An antibody Fv against a HicB-like antitoxin

A leucine on one of the target's helices sits at the centre of this site, with glutamates along the same helix and a hydrophobic loop and strand alongside. The target is a HicB-like antitoxin domain-containing protein from unclassified Euryarchaeota. All structures here are computed, as is every judgment that a change strengthens, weakens or preserves binding; nothing is measured.

Target sequence: MKYRIVLEYDPATRHYTATVPGLPGLILDAKSEKEAVKLAREGIALYLEELSAVPRQGSRGPSEPLRAKILTVDV

Starting design: VH: DVQLVESGGGLVQPGGSRKLSCSASGFTFSLYDMHWVRQAPEKGLEWVAYISQDGSDKYYADTVKGRFTISRDDPKNTLFLQMTSLRSEDTAMYYCVRSTKFYIEIPQIFWGQGTTLTVSS VL: DIVMTQATSSVPVTPGESVSISCRSSKSLENRFGFNLLYWFLQRPGQSPQLLIYRASNRASGVPDRFSGSGSGTAFTLTISRLEAEDVGVYYCMQGLEDRWTFGAGTKLELK

The two are predicted to dock like this:
Amino acid sequence: MKYRIVLEYDPATRHYTATVPGLPGLILDAKSEKEAVKLAREGIALYLEELSAVPRQGSRGPSEPLRAKILTVDV
Amino acid sequence: DVQLVESGGGLVQPGGSRKLSCSASGFTFSLYDMHWVRQAPEKGLEWVAYISQDGSDKYYADTVKGRFTISRDDPKNTLFLQMTSLRSEDTAMYYCVRSTKFYIEIPQIFWGQGTTLTVSS
Amino acid sequence: DIVMTQATSSVPVTPGESVSISCRSSKSLENRFGFNLLYWFLQRPGQSPQLLIYRASNRASGVPDRFSGSGSGTAFTLTISRLEAEDVGVYYCMQGLEDRWTFGAGTKLELK
């Protein structure tokens, strides 16, 4: 299965935030783009394995201006 | 069914060594971070050690740093705690604990049943 | 290390009453995504701990709705409504903001 991820750099933490548009509530925190891809595969696999009710908390990316990159991962 | 089964405890002399094991089943072990947490008799919970899902990060409580080593063997679904220079203060029930670093709406922490280590002359 | 404080060590309780257990942290447990990484566990006599509440306010699977978590930042509360005899045991809070977890000292609920 192929999933798109939206990758954003957070200058406050110097980390990347990754979200997966097709999997609401999945948020990934990575120190590099390469780590973001690795964690995205693992996080998507875990999300699908544990599949539960759609998250109800306000899961949001950083509030700073969008510096987004879209990547595709195969899981 | 998710299971974590610790083993390898028992009676050990002060200054001795012991390796604890935790056998995992019912889930994909390599997706999860793992911890050891201990509880001395009639006392509270004390975090001991952490290993990330890929084994790249390891952290230890100051009380065990330099004496304990956490490791994992993902093909065998097993977590380990190698303990050396054991002291009477290390006497406790030892739990392996599964966690995840991902922020999703699922329960993220699962405890094993524990194994008892007694360090006594 | 983040210090977790449960000021009350023991609370005598009667079935049917409501009880609240407090937990404070030495720094905010809110991460940059707005999650409060505070966890509540119950350890019943002779058992391993079990997860009750994750991320301050979410009940774990199988946990009755009489258990609720609230709070944010540095101050958190676990509330048990209509307490049952099986709810006795020791309640621990824990911070998971860092991989180096720290626990509160525990609050024991005992039947009067």
């Amino acid at each position: 299965m192929k999933y798109r991820i939206v990758l954003e750099y957070d200058p406050a933490t110097r980390h990347y935030t990754a979200t997966v548009p097709g999997l609401p509530g999945l948020i990934l925190d990575a120190k590099s783009e390469k780590e973001a891809v690795k964690l995205a595969r693992e996080g998507i696999a875990l999300y699908l394995e544990e599949l539960s009710a759609v998250p109800r908390q306000g899961s949001r990316g950083p509030s700073e201006p969008l510096r987004a990159k879209i990547l595709t991962v195969d899981v | 069914d998710v299971q974590l089964v610790e083993s390898g405890g028992g009676l050990v002399q002060p200054g001795g060594s012991r390796k604890l094991s935790c056998s995992a089943s019912g889930f994909t072990f390599s997706l999860y971070d793992m911890h050891w947490v201990r509880q001395a008799p009639e006392k509270g919970l004390e975090w001991v050690a952490y290993i990330s899902q890929d084994g790249s990060d390891k952290y230890y409580a100051d009380t065990v740093k330099g004496r304990f080593t956490i490791s994992r063997d993902d093909p065998k679904n097993t977590l380990f705690l190698q303990m050396t220079s054991l002291r009477s203060e290390d006497t406790a029930m030892y739990y392996c604990v599964r966690s995840t670093k991902f922020y999703i709406e699922i329960p993220q922490i699962f405890w094993g049943q524990g194994t008892t280590l007694t360090v006594s002359s | 290390d983040i210090v977790m404080t449960q000021a009350t060590s023991s609370v005598p309780v009667t079935p049917g009453e409501s009880v609240s257990i407090s937990c404070r942290s030495s720094k905010s447990l809110e991460n940059r995504f707005g999650f409060n990484l505070l966890y509540w566990f119950l350890q019943r006599p002779g058992q391993s701990p079990q997860l009750l509440i994750y991320r301050a306010s979410n009940r774990a699977s199988g946990v009755p709705d009489r258990f609720s978590g609230s709070g944010s930042g540095t101050a958190f509360t676990l509330t048990i409504s209509r307490l049952e005899a099986e709810d006795v045991g020791v309640y621990y809070c824990m911070q998971g903001l860092e991989d180096r977890w720290t626990f509160g000292a525990g609050t024991k609920l005992e039947l009067k």

Numbering is sequential along each chain. Binder residues are marked VH or VL, and unmarked residues are the target's. At the start, VH CDR-H1 and CDR-H3 meet around that leucine, Leu46, while CDR-H2 reaches Lys38 and Glu42 and VL CDR-L1 covers Ile27 and Asp29. Each round is compared with the incumbent, the best design so far.

Round one puts phenylalanine in place of VH Ile106, a CDR-H3 residue lying against Glu50 and Ser52. The substitution is likely an improvement in predicted binding, and it is carried forward. The ring keeps Glu50 and adds Tyr47 and Leu51, although VH Ile104 slips off Leu46. A larger, aromatic side chain probably covers this hydrophobic end of the helix better.

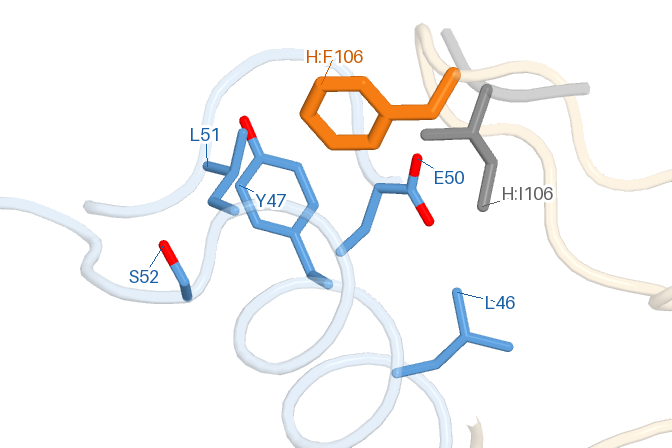
Phenylalanine in place of VH Ile106 near Tyr47, Glu50 and Leu51, with the old side chain gray, the new one orange and target residues blue. Throughout, dashed lines are the polar contacts of just the one model drawn; the text follows the consensus of the predictions, so the two can differ.

Round two puts arginine in place of VH Tyr32, which rests on Leu46 from CDR-H1, and proline in place of VH Glu105, which in the incumbent touches Gly25. It would seem that the pair leaves predicted affinity much higher, and both stay. The arginine still lies against Leu46 and forms salt bridges with Glu49 and Glu50, while the proline touches Gly25 and Tyr47. Positive charge should suit this acidic stretch, and proline may steady CDR-H3, but their shares cannot be separated.

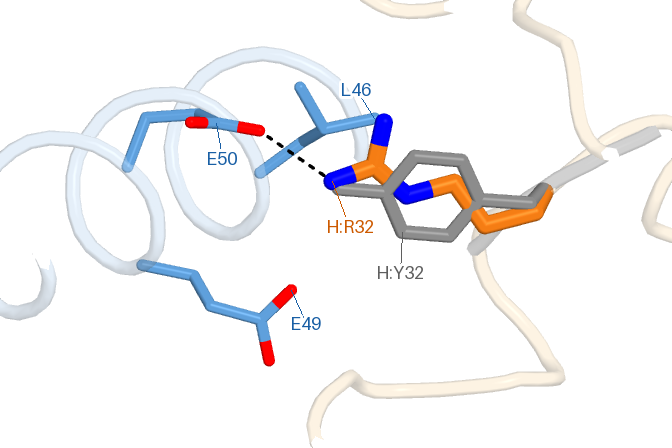
Arginine in place of VH Tyr32, with Leu46, Glu49 and Glu50.

Round three puts tryptophan in place of VH Phe102 and lysine in place of VH Ile104. The phenylalanine nestles among Leu28, Leu39, Glu42, Gly43 and Leu46, and the isoleucine meets Leu26, Leu46 and Tyr47. Upon these substitutions, the complex is predicted to form far less readily, so the incumbent stands. No reliable bound arrangement emerges, leaving no new contacts to read. Tryptophan may overfill the pocket, lysine may bring charge into a greasy patch, or both.

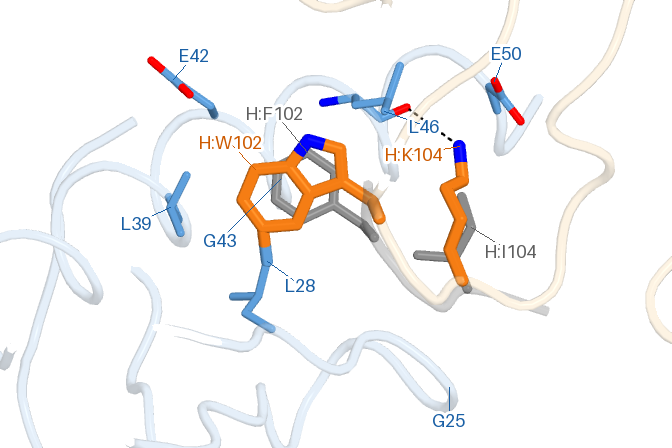
Tryptophan in place of VH Phe102 and lysine in place of VH Ile104, with target residues including Leu28, Leu39 and Leu46.

Round four puts alanine in place of VH Asp33, a CDR-H1 residue with no lasting target contact. With alanine, predicted affinity stays about where it was, and the incumbent is unchanged. The methyl group does not engage the target either, so the acid appears to contribute little.

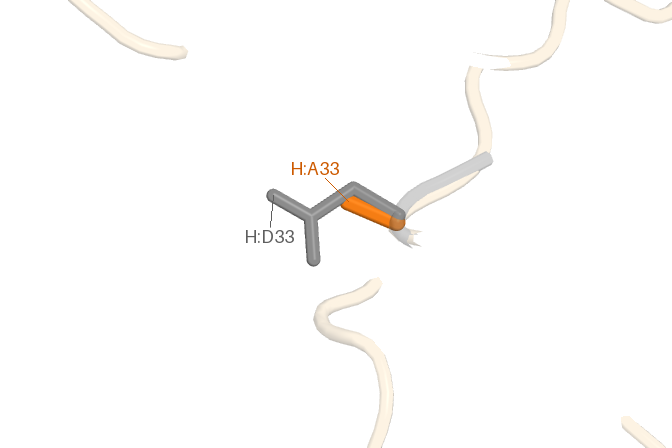
Alanine in place of VH Asp33, with no target residue near enough to draw.

Round five puts leucine in place of VH Phe102, the ring in the pocket between Leu28 and the helix. This is likely a setback for predicted binding and is dropped. Leucine holds Glu42 and Leu46 but loses Leu28, Leu39 and Gly43, and a hydrogen bond gained between VL Arg32 and the Tyr16 backbone does not compensate. Hydrophobicity alone seems insufficient if the side chain fits the pocket poorly.

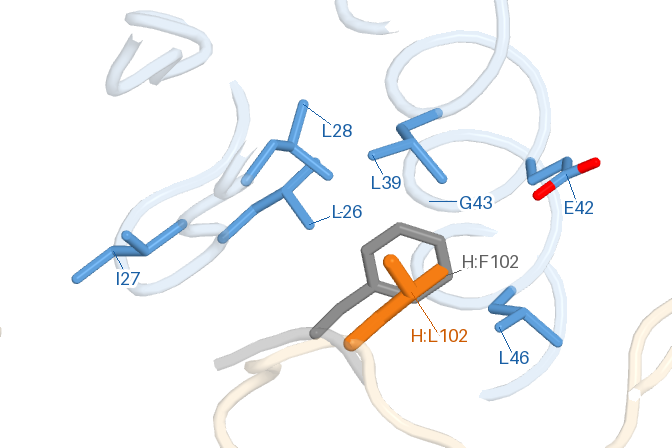
Leucine in place of VH Phe102, with target residues including Leu28, Leu39, Glu42 and Leu46.

Round six again puts leucine in place of the pocket residue VH Phe102, and adds valine in place of VH Phe27, which only grazes Glu49. It would seem that together they leave predicted affinity much lower, and neither is kept. Leucine now touches Leu28, Glu42 and Leu46, VH Ile104 loses Leu26, and valine still grazes Glu49. The loss exceeds that with leucine alone, which implicates valine, perhaps because the phenylalanine supports CDR-H1 from within.

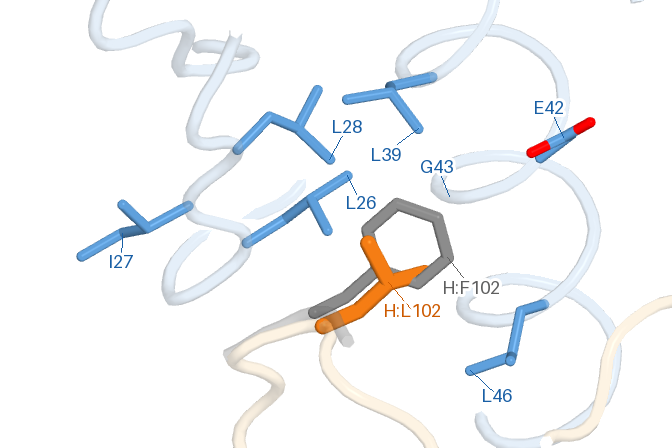
Leucine in place of VH Phe102 in the doubly substituted design, with target residues including Leu28, Glu42 and Leu46.

Round seven puts isoleucine in place of VH Phe102, in the same pocket, and tyrosine in place of VL Asp99, a CDR-L3 residue without steady target contact. Upon this pair, the complex is predicted to form more readily, and both enter the incumbent. Isoleucine keeps all the ring's partners and adds Leu26. VL Phe33 gains Leu28, while VH Phe106 loses Leu51 and VH Arg98 loses a salt bridge with Glu50. Branching near the backbone may fit the pocket better than leucine's shape does. The tyrosine makes no steady contact, but an indirect contribution cannot be excluded.

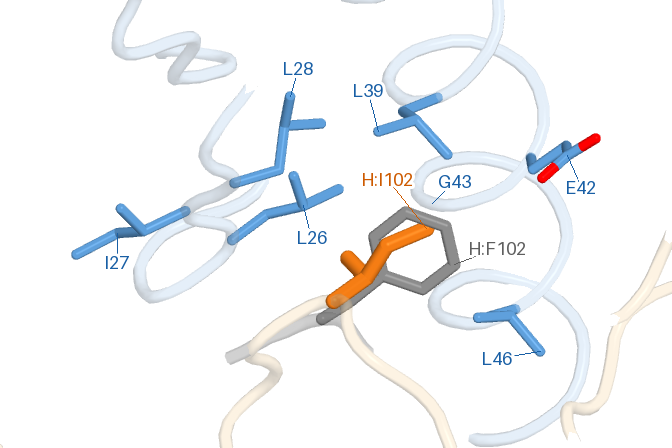
Isoleucine in place of VH Phe102, with target residues including Leu26, Leu28, Leu39 and Leu46.

Round eight puts glutamine in place of VL Asn36, a CDR-L1 residue that does not consistently reach the target. With glutamine, computed affinity is essentially unchanged, and the incumbent stays. The longer amide finds no partner either, which probably explains the indifference.

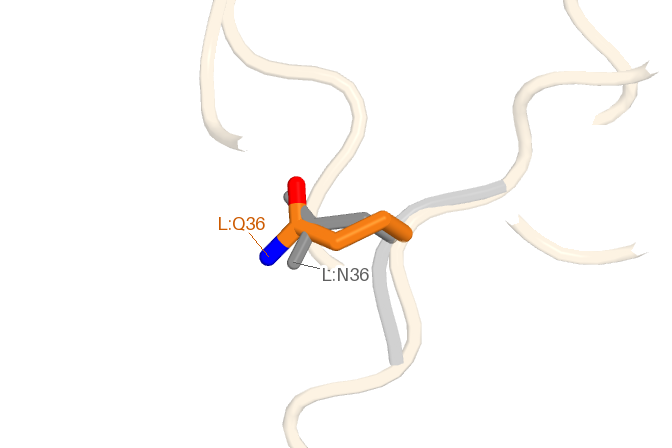
Glutamine in place of VL Asn36, with no target residue near enough to draw.

Round nine restores tyrosine in place of VH Arg32 and isoleucine in place of VH Phe106. The arginine lies on Leu46 and pairs with Glu49, and the phenylalanine meets Tyr47 and Glu50. The double reversion is likely a large setback for predicted binding and is discarded. Tyrosine merely brushes Leu46, isoleucine touches only Leu51, and a hydrogen bond from VH Gln108 to Glu50 disappears. Losing both charge pairing and aromatic cover plausibly loosens the hold on the helix, though the cost cannot be divided between them.

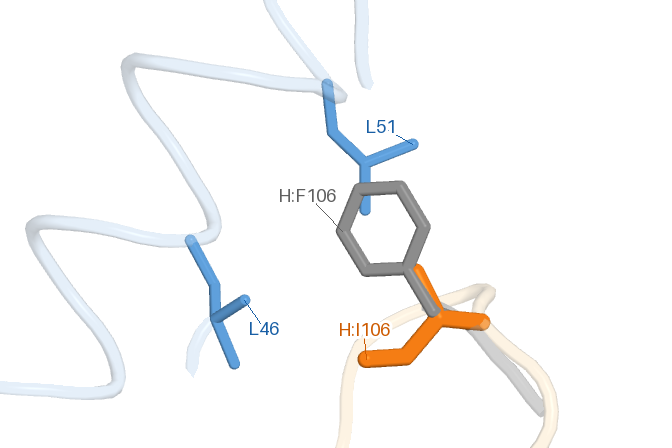
Isoleucine in place of VH Phe106 near Leu46 and Leu51, with the old binder laid onto the new pose.

Round ten puts glutamate in place of VH Leu31, which lies across Glu42, Ala45 and Leu46 from CDR-H1. It would seem that this leaves predicted affinity lower, so leucine stays. Glutamate hardly reaches those residues, and VH Ile102 loses Leu26. An acid probably covers Ala45 and Leu46 poorly and is repelled by the helix's own glutamates.

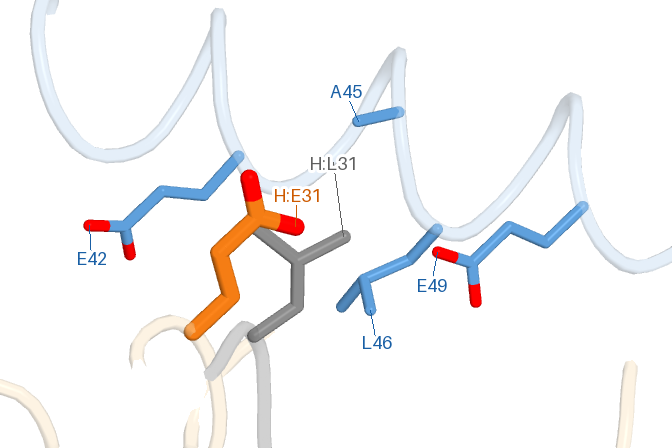
Glutamate in place of VH Leu31, with Glu42, Ala45, Leu46 and Glu49.

Round eleven puts histidine in place of both VH Gln53, which touches and hydrogen-bonds to Glu42 from CDR-H2, and VH Pro107, which just brushes Glu50. Upon these substitutions, the modelled complex forms far less readily, and both are dropped. VH His53 preserves the Glu42 contacts, and VH His107 finds no steady partner. VH Ile102 loses Leu26 and Leu39, although VH Arg98 regains Glu50. Removing the proline may unsettle CDR-H3, but neither substitution is tested alone.

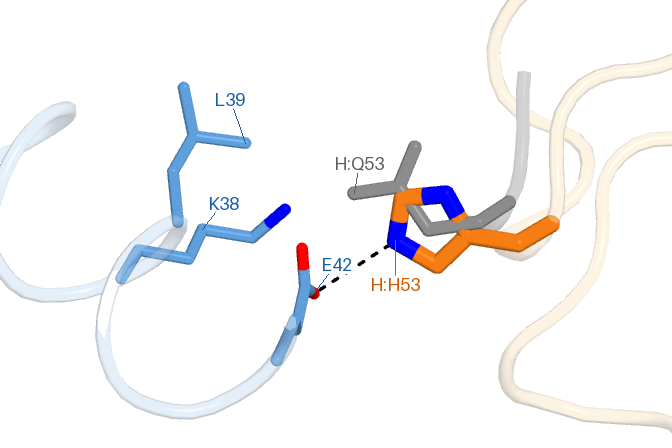
Histidine in place of VH Gln53, with Lys38, Leu39 and Glu42.

Round twelve puts methionine in place of VH Tyr103, which rests on Ile27 and shares a backbone-to-backbone hydrogen bond with it. With methionine, predicted affinity falls, and tyrosine is retained. Both Ile27 interactions survive, but VH Lys101 loses Leu39 and VH Ile102 loses Leu26 and Leu39. The tyrosine may help seat its neighbours in a way that a flexible chain does not.

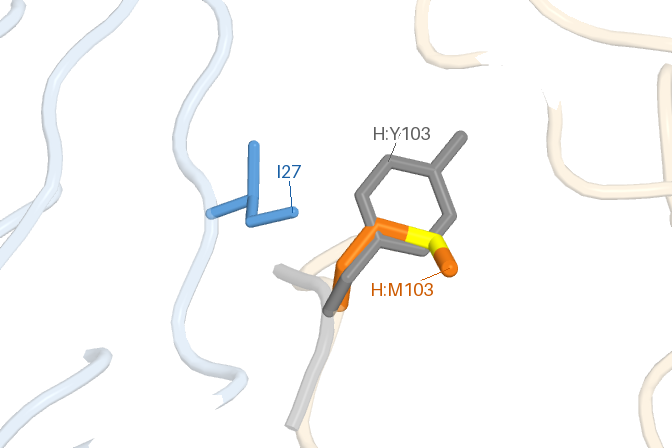
Methionine in place of VH Tyr103, with Ile27.

Round thirteen puts tryptophan in place of VH Tyr103, the partner of Ile27, and leucine in place of VH Phe27, at the fringe of Glu49. The pair is likely a large setback for predicted binding, and the incumbent holds. Both new residues keep the old contacts, yet VH Ile102 loses Leu46, VL Phe33 loses Leu28 and VL Arg32 loses its bond to Tyr16. The bulkier ring may displace its neighbours, or shrinking VH Phe27 may disturb CDR-H1, as suspected in round six.

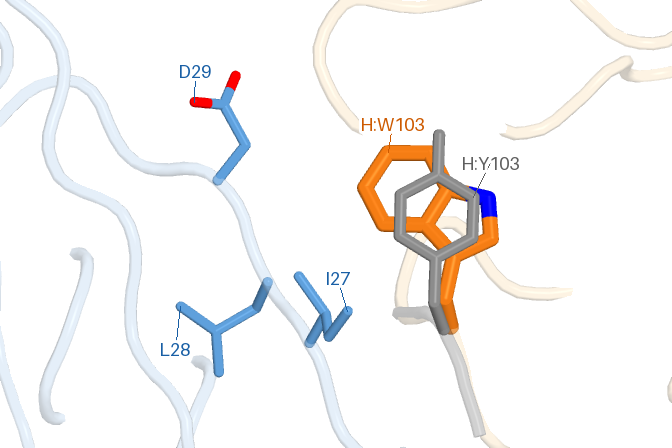
Tryptophan in place of VH Tyr103, with Ile27, Leu28 and Asp29.

Round fourteen puts serine in place of VH Thr28, whose backbone and side chain both hydrogen-bond to Glu49 from CDR-H1. It would seem that serine leaves predicted affinity about where it was, and threonine remains. Serine keeps these bonds, suggesting that the methyl group is dispensable.

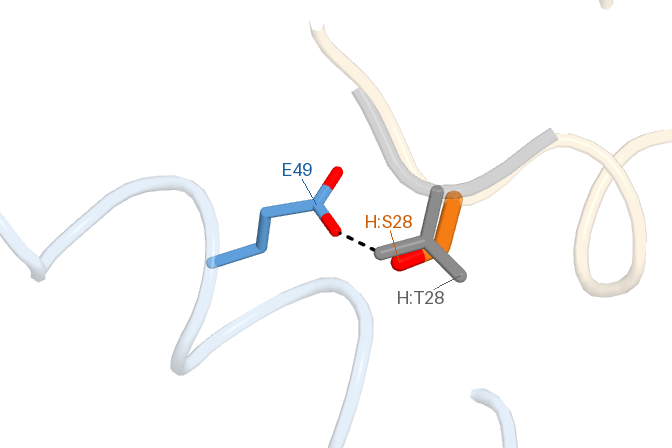
Serine in place of VH Thr28, with Glu49.

Round fifteen puts arginine in place of VH Gln108, which hydrogen-bonds to Glu50, and valine in place of VL Phe35, which rests on Ile27. Upon the two substitutions, the complex is expected to form far less readily, and neither is adopted. Neither new side chain holds a target contact, and VH Ile102 loses Leu26 and Leu39. Valine is probably too short to reach Ile27, and arginine fails to pair with Glu50, which VH Arg98 takes up instead. Either substitution could account for the loss.

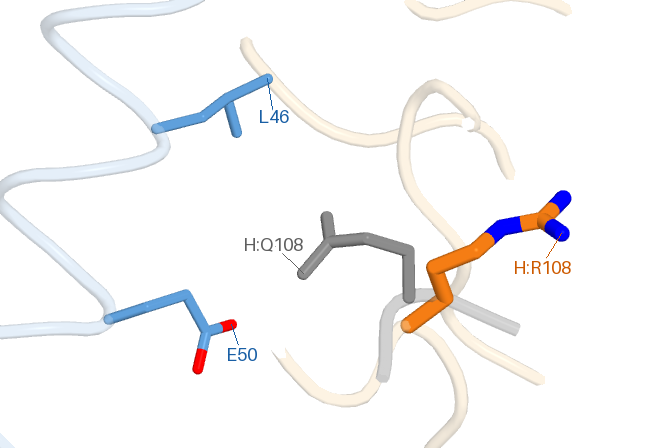
Arginine in place of VH Gln108, with Leu46 and Glu50.

Round sixteen puts isoleucine in place of VH Thr100, a CDR-H3 residue in only glancing contact with Leu46. With isoleucine, predicted affinity stays roughly level, and the incumbent is kept. The new side chain settles against Leu46 just as VH Ile102 loses it, so one contact seems to be traded for another.

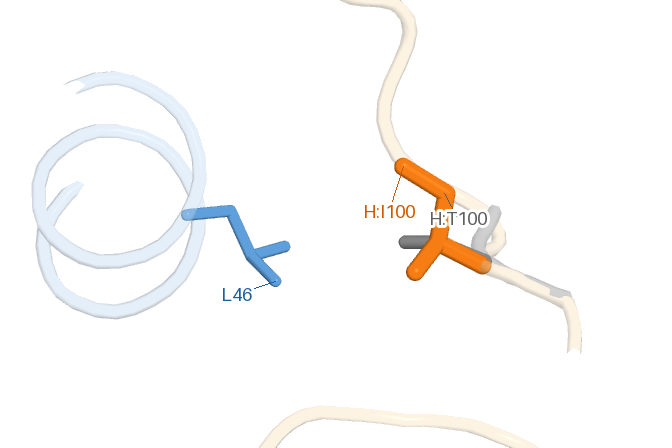
Isoleucine in place of VH Thr100, with Leu46.

The best design overall comes from round seven and carries VH Arg32, Ile102, Pro105 and Phe106 with VL Tyr99. It is predicted to bind far better than the starting design, through a confidently modelled interface.

Final design: VH: DVQLVESGGGLVQPGGSRKLSCSASGFTFSLRDMHWVRQAPEKGLEWVAYISQDGSDKYYADTVKGRFTISRDDPKNTLFLQMTSLRSEDTAMYYCVRSTKIYIPFPQIFWGQGTTLTVSS VL: DIVMTQATSSVPVTPGESVSISCRSSKSLENRFGFNLLYWFLQRPGQSPQLLIYRASNRASGVPDRFSGSGSGTAFTLTISRLEAEDVGVYYCMQGLEYRWTFGAGTKLELK

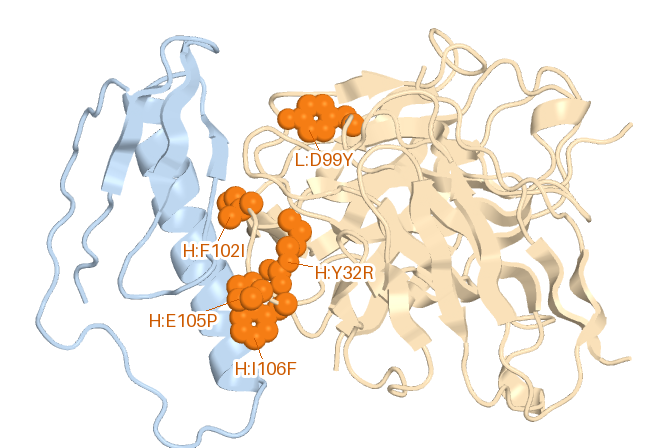
The whole final complex, with the target pale blue, the binder pale orange and side chains that differ from the start as orange spheres.

The predictions favor a well-fitted hydrophobic core around Leu46. VH 102 fills the pocket lined by Leu26, Leu28, Leu39 and Gly43, where isoleucine or phenylalanine serves better than leucine. VH Leu31 and Ile104 flank Leu46, while VH Pro105 and an aromatic ring at VH 106 cover Tyr47. Ile27 is best met by VH Tyr103, with its backbone hydrogen bond, alongside VL Phe33 and Phe35.

Around that core, the favored design answers the target's charges: VH Arg32 and a small hydroxyl residue at VH 28 for Glu49, VH Gln53 for Glu42, VH Gln108 for Glu50, VH Asp54 for Lys38, and VL Arg32 for Asp10 and Asp29. The predictions argue against an acid at VH 31, methionine at VH 103 and shrinking VH Phe27. On evidence from paired substitutions only, they also discourage tryptophan at VH 102 or 103, lysine at VH 104, histidine at VH 53 or 107, arginine at VH 108 and valine at VL 35.